The binder covers a run of strands on small ribosomal subunit protein bS16 from Poriferisphaera corsica, together with the neighbouring loops and helices. This surface mixes aromatic, polar and charged side chains. All structures and binding outcomes here come from computation, not measurement.

The target sequence is: MVRLRLTRMGRTHSPYYRICAMDSRSARDSRAIEYLGQYDPCNKDEEKQINVNVERAQYWISVGAQPSETVASILKKAGVDPTPGKKA

The starting binder, a nanobody, is: QVQLVETGGGLVQAGGSLRLSCATSGFTSSNSFMGWYRQAPGKERELVASINSYGETYYADSVKGRFTISRDNAKNTISLEMNSLKPDDTAVYYCNINPPGRRARSNWGQGTQVTVSS

Numbering runs sequentially along each chain and follows no antibody scheme. Every mutation is in the binder, and each variant is compared with the parent sequence, the best design so far.

What happens when Phe33Ile in CDR1 is combined with Pro100Trp in CDR3? Phe33 lies against target Tyr35, Leu36 and Gly37, while Pro100 grazes target Glu47, Lys48, Ile50 and Asn51. The result is a large predicted loss. No reliable complex emerges, so the effects of shrinking one side chain and enlarging the other cannot be separated.

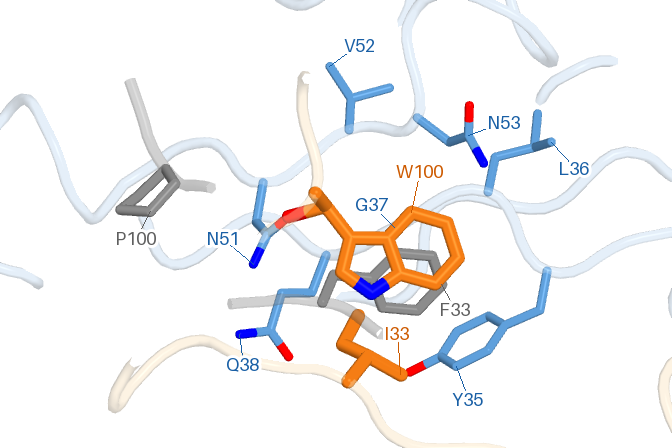
Phe33Ile and Pro100Trp near target Tyr35, Gly37 and Asn51, with old side chains gray, new ones orange and target residues blue. These views use one predicted model apiece and draw its polar contacts as dashes; a bond that most other predictions lack is treated as absent in the text.

How does the binder respond to Tyr58Trp in CDR2 and Asn98Ser in CDR3? Tyr58 rests on target Tyr35, and Asn98 touches target Val52 and Asn53 and makes a backbone hydrogen bond to target Asn51. The pair is predicted to improve binding, and this variant becomes the parent sequence. Trp58 reaches target Ile33 as well as Tyr35, Ser98 keeps only the Asn53 contact, and binder Asp61 meets target Arg31. The broader ring plausibly covers more nonpolar surface, though either mutation could be responsible.

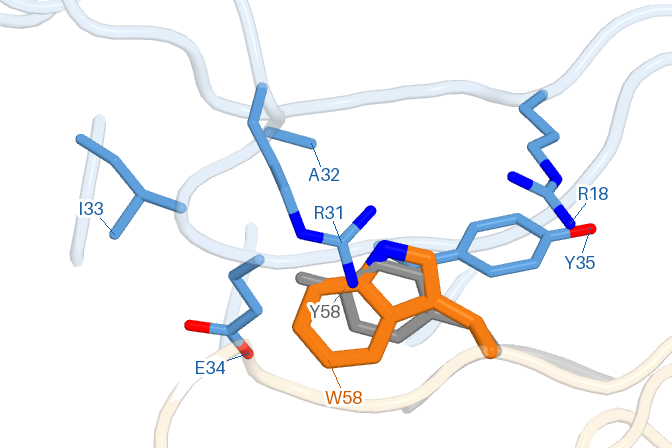
Tyr58Trp beside target Arg31, Ile33 and Tyr35.

What follows from Phe33Trp with Tyr59Arg? Phe33 still spans target Tyr35, Leu36 and Gly37, whereas binder Tyr59 has no lasting partner. Predicted affinity is lower. Trp33 touches only Tyr35, Arg59 finds no steady contact, and backbone hydrogen bonds from binder Asn31 and Ser53 disappear. Tryptophan may be too bulky to lie flat against this strand.

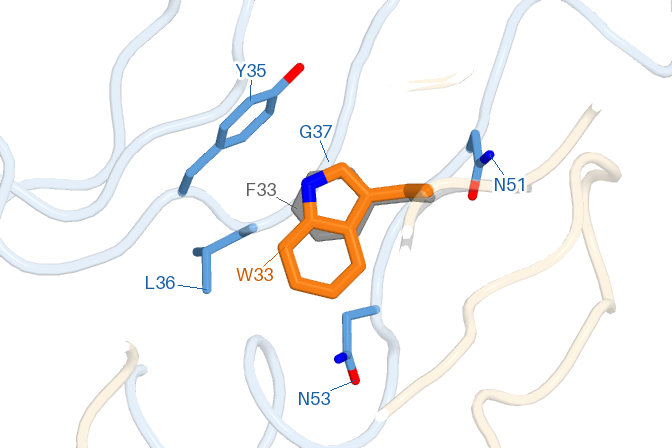
Phe33Trp beside target Tyr35, Leu36 and Gly37.

What do Ser98Leu and Ser106Leu do to CDR3? Ser98 touches target Asn53, and Ser106 hydrogen-bonds to target Asn53 and Glu55. This is a far poorer predicted binder, with no dependable placement on the target. Leucine cannot replace a hydroxyl's hydrogen bonds, and it probably crowds this polar patch.

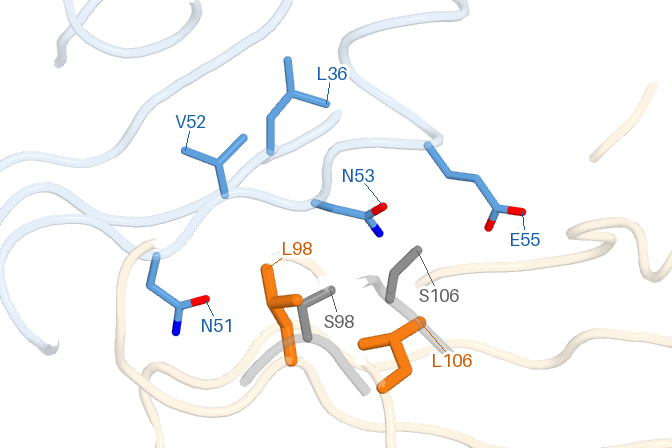
Ser98Leu and Ser106Leu around target Asn51, Asn53 and Glu55.

How does Trp58Val fare alongside Pro100Lys? Trp58 covers target Ile33 and Tyr35, and Pro100 sits against target Asn51. Predicted affinity falls sharply, and the binder's position becomes uncertain. Valine offers much less surface than tryptophan, while losing proline may loosen CDR3.

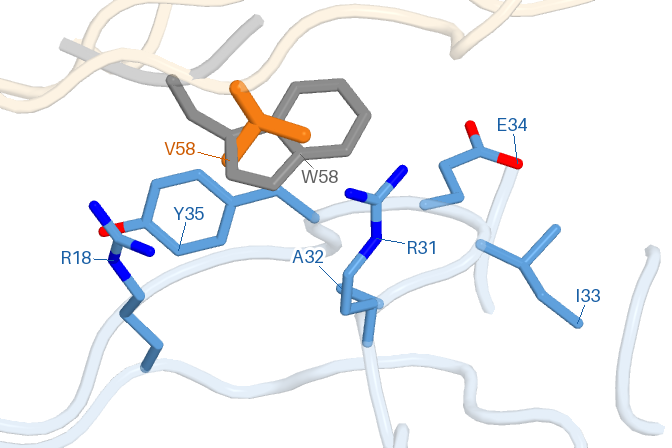
Trp58Val beside target Ile33 and Tyr35.

What comes of Asn31Ser with Glu56Ile? The Asn31 backbone bonds to target Asn51, while Glu56 leans on target Tyr16 and hydrogen-bonds to it. The combination is predicted to impair binding. Ser31 preserves the backbone bond, but Ile56 only brushes target Tyr16 and Arg18, and binder Ser53 loses its backbone bond to target Gln38. Removing a polar, negative group near Arg18 is a plausible cost.

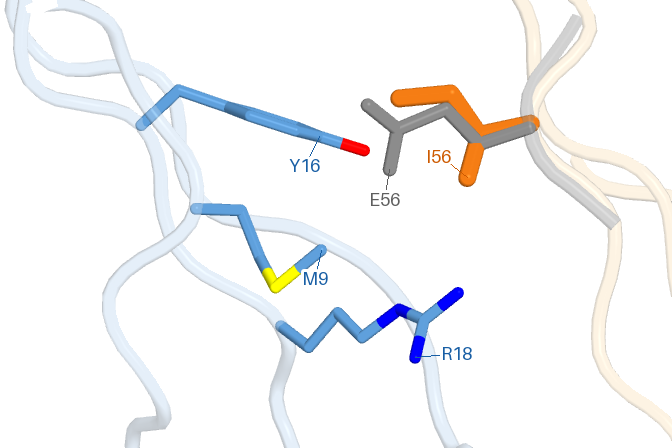
Glu56Ile among target Met9, Tyr16 and Arg18.

Where do Phe33Tyr and Glu56Val lead? The old residues contact the target's Tyr35 to Gly37 stretch and its Tyr16, respectively. They bring a large predicted loss and no trustworthy pose. Valine gives up the hydrogen bond to Tyr16, and the added hydroxyl at position 33 may lack room.

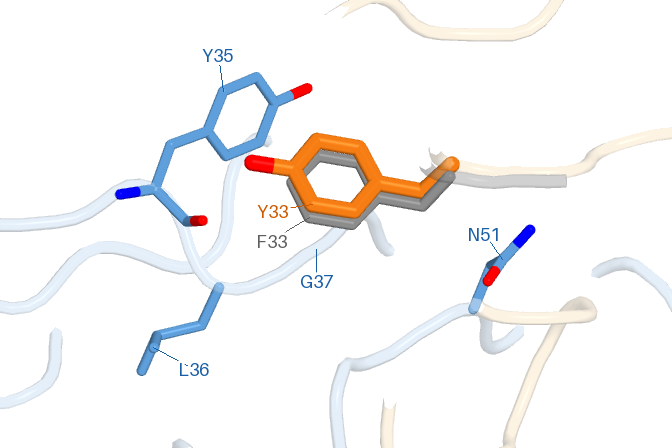
Phe33Tyr laid onto the parent's pose, beside target Tyr35, Leu36 and Gly37.

How do Pro99Gly and Arg102Tyr affect the complex? Pro99 barely reaches target Asn51, and Arg102 lies along target Lys77. Predicted affinity is much lower, with no convincing arrangement of the two chains. Glycine allows far more backbone motion than proline, so CDR3 may lose its shape, although the tyrosine could also be responsible.

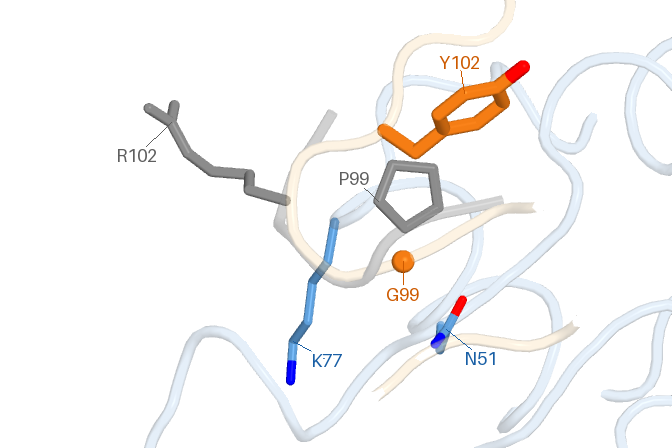
Arg102Tyr and Pro99Gly laid onto the parent's pose, near target Asn51 and Lys77.

What is the effect of Ser50Pro and Tyr54Asp in CDR2? Ser50 skims target Tyr35, while Tyr54 touches target Tyr16 and Gln38 and hydrogen-bonds to target Asp40. Together they are predicted to impair binding severely, leaving the pose unresolved. Aspartate would remove the ring and put a negative charge near Asp40, and proline may distort the binder's strand.

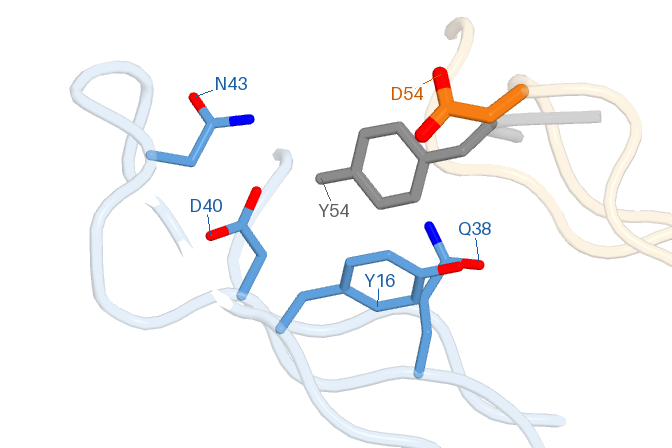
Tyr54Asp laid onto the parent's pose, near target Tyr16, Gln38 and Asp40.

What about Glu56Met with Ser98Thr? Glu56 is hydrogen-bonded to target Tyr16, and Ser98 adjoins target Asn53. The variant is a poorer predicted binder. Met56 settles against target Met9 and Tyr16, and Thr98 adds a backbone bond to target Asn51, but binder Ser53 and Tyr54 lose contacts with target Gln38. The new nonpolar contact apparently does not repay what CDR2 gives up.

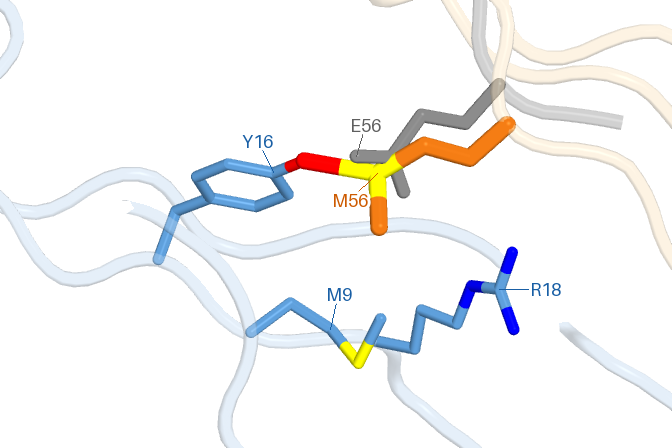
Glu56Met among target Met9, Tyr16 and Arg18.

How does the interface take Ser32Thr and Ser98Arg? Ser32 lightly touches target Asn51, and Ser98 meets target Asn53. The outcome is a predicted loss. Thr32 stays peripheral, while Arg98 hydrogen-bonds to Asn51 and touches target Val52 and Asn53. Binder Phe33, however, slips off target Leu36 and Gly37, suggesting that the long arginine gains its contacts by shifting its neighbours.

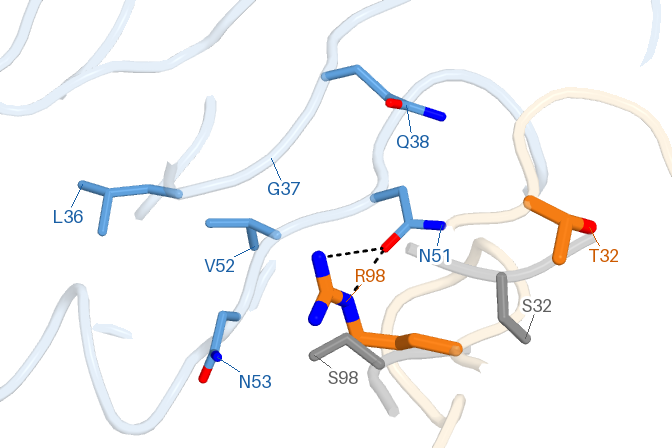
Ser98Arg and Ser32Thr near target Gln38, Asn51 and Asn53.

What results from Trp58Lys and Asn96Ser? Trp58 lies over target Ile33 and Tyr35, and Asn96 hydrogen-bonds to target Asn53. Predicted affinity drops steeply, and no clear binding mode remains. Lysine would trade a broad ring for a positive charge near the target's arginines, and serine may be too short to reach Asn53.

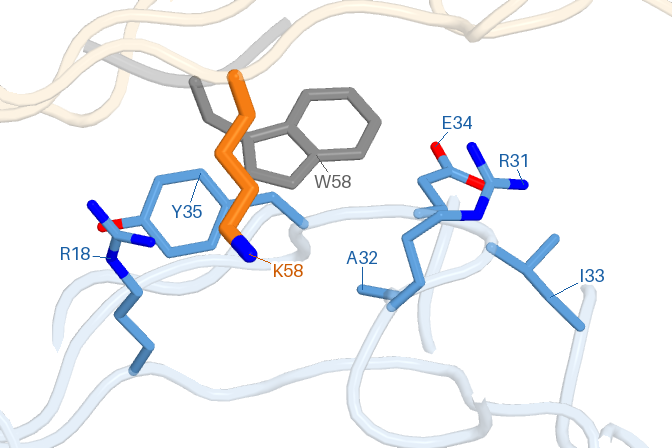
Trp58Lys near target Arg18, Arg31, Ile33 and Tyr35.

How do Glu56Gly and Asn96Asp work together? The old side chains hydrogen-bond to target Tyr16 and Asn53, respectively. This is a much poorer predicted binder, without a reliable pose. Glycine removes the side chain facing Tyr16, while aspartate keeps asparagine's shape but loses its hydrogen-bond donor. Either could matter.

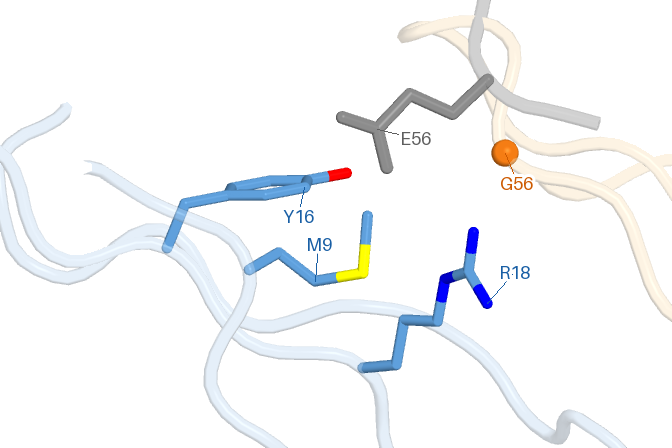
Glu56Gly near target Met9, Tyr16 and Arg18.

What changes with Ser53Lys and Pro100Ser? Ser53 bonds to target Gln38 through both backbone and side chain, and Pro100 rests on target Asn51. A large predicted loss follows, and the binder cannot be placed with confidence. Lysine may fit poorly beside Gln38. Tryptophan, lysine and serine at position 100 have now all accompanied this outcome, which suggests that proline helps shape the loop.

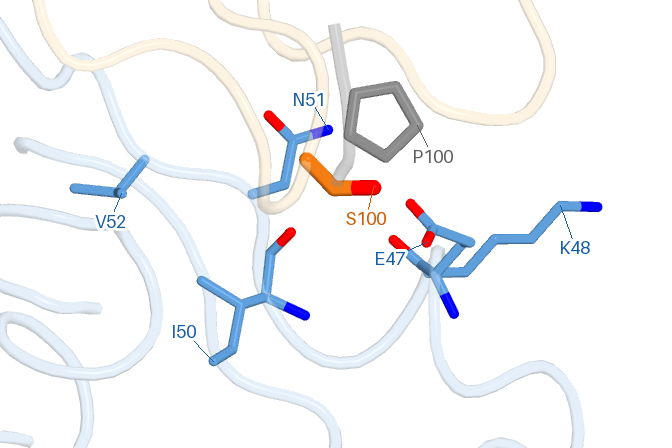
Pro100Ser laid onto the parent's pose, near target Lys48, Ile50 and Asn51.

What do Asn52Asp and Arg102Leu bring? Asn52 hydrogen-bonds to target Tyr16 and Tyr35, and Arg102 touches target Lys77. Predicted affinity is higher, and both mutations enter the parent sequence. Asp52 keeps the Tyr16 bond and forms a salt bridge with target Arg18, while binder Glu56 gives up its own Tyr16 bond and touches target Met9. Leu102 nestles among target Ile50, Lys77 and Ala78. Both changes make chemical sense, one pairing opposite charges and the other replacing a positive charge near a lysine with nonpolar contact, but their shares are unknown.

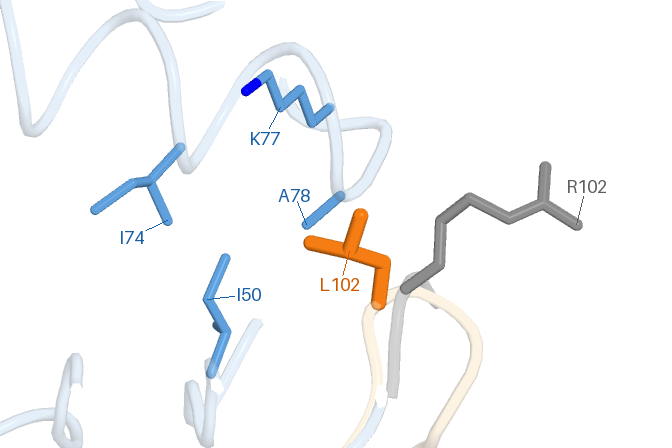
Arg102Leu among target Ile50, Ile74, Lys77 and Ala78.

How does this parent respond to Ser53Tyr and Leu102Ile? Ser53 hydrogen-bonds to target Gln38, and Leu102 contacts target Ile50, Lys77 and Ala78. The mutations are predicted to impair binding greatly. Tyr53 reaches target Lys48 but no longer hydrogen-bonds to Gln38. Ile102 misses Ile50, and binder Gly101 loses its backbone bond to that residue. The large ring may displace CDR2, and isoleucine's branching may suit the site less well than leucine's.

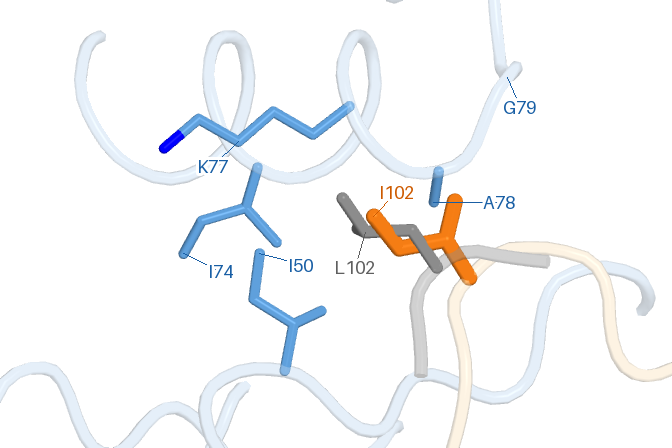
Leu102Ile among target Ile50, Lys77 and Ala78.

What happens with Ser32Tyr and Tyr54Phe? Ser32 just reaches target Asn51, while Tyr54 lies against target Tyr16 and Asp40 and hydrogen-bonds to the latter. Predicted affinity is far lower, and the complex is poorly defined. Phenylalanine lacks the hydroxyl that bonds to Asp40, though a bulky ring at position 32 could also disturb the fit.

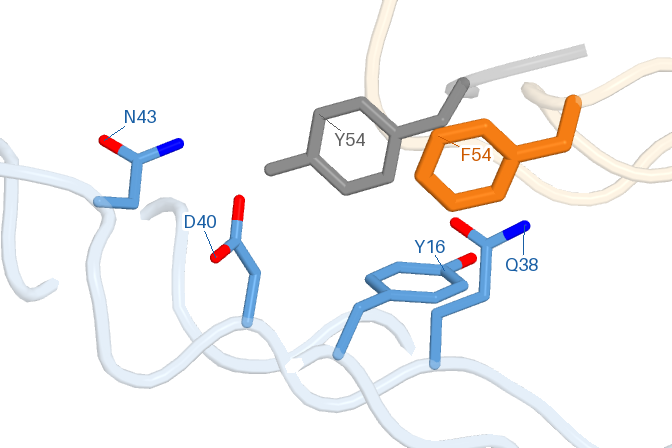
Tyr54Phe beside target Tyr16, Gln38 and Asp40.

How does Phe33Ile fare when paired with Ser53Thr? In this parent, Phe33 touches target Tyr35, Gly37, Gln38 and Asn51, and Ser53 hydrogen-bonds to Gln38. The result is a predicted gain, and both mutations are kept. Ile33 holds the same partners, while Thr53 retains the hydrogen bonds and also presses against Gln38, probably through its extra methyl group. Binder Glu44 gains a salt bridge with target Arg56. Phe33Ile was also in the first variant, so that predicted loss may have come from Pro100Trp, although the parent sequence has changed since.

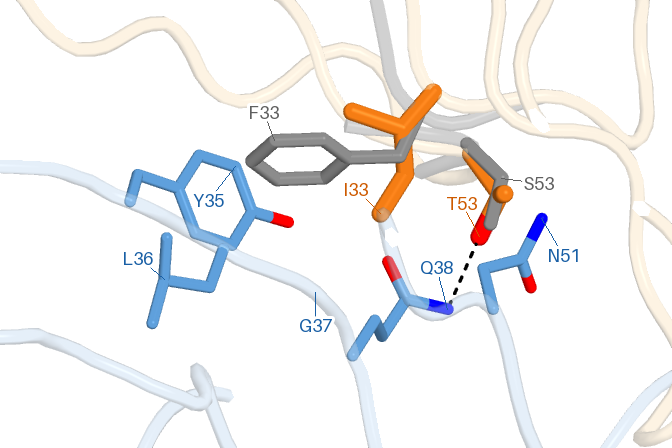
Phe33Ile and Ser53Thr beside target Tyr35, Gly37, Gln38 and Asn51.

This variant is the best overall, carrying Phe33Ile, Asn52Asp, Ser53Thr, Tyr58Trp, Asn98Ser and Arg102Leu. It is a far better predicted binder than the starting design, and its modelled interface is moderately confident.

Its sequence is: QVQLVETGGGLVQAGGSLRLSCATSGFTSSNSIMGWYRQAPGKERELVASIDTYGETWYADSVKGRFTISRDNAKNTISLEMNSLKPDDTAVYYCNISPPGLRARSNWGQGTQVTVSS

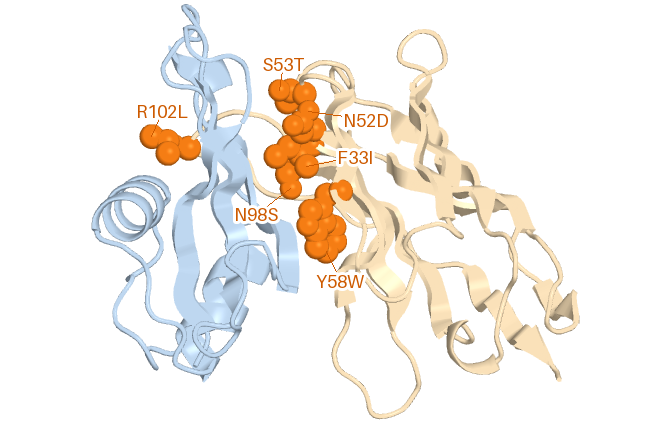
The final complex, with the target pale blue, the binder pale orange and side chains that differ from the start as orange spheres.

Because the mutations came in pairs, what this target wants is inferred from patterns. The predictions favor nonpolar cover around target Tyr35, with a broad tryptophan at binder position 58 and isoleucine or phenylalanine at 33. They also favor leucine at 102, against target Ile50, Lys77 and Ala78.

In CDR2, they favor aspartate at 52 beside target Tyr16, although its salt bridge to Arg18 does not persist in the final model. Position 53 suits a small hydroxyl side chain facing target Gln38, position 54 a tyrosine bonded to target Asp40, and position 56 its original glutamate. In CDR3, the preference is for polar Asn96 and Ser106 at target Asn53, a small serine at 98, and prolines at 99 and 100 leading into Gly101's backbone bonds. Framework Tyr37, Glu44, Leu47 and Trp108, never varied, complete the interface around target Glu34, Tyr35, Glu55 and Arg56.

The predictions disfavor larger rings at 33, bulky residues at 53 or 98, nonpolar replacements at 56 or 106, and loss of the ring at 58 or the CDR3 prolines. They lean toward modest changes that extend a contact while preserving the hydrogen bonds to the target's strands.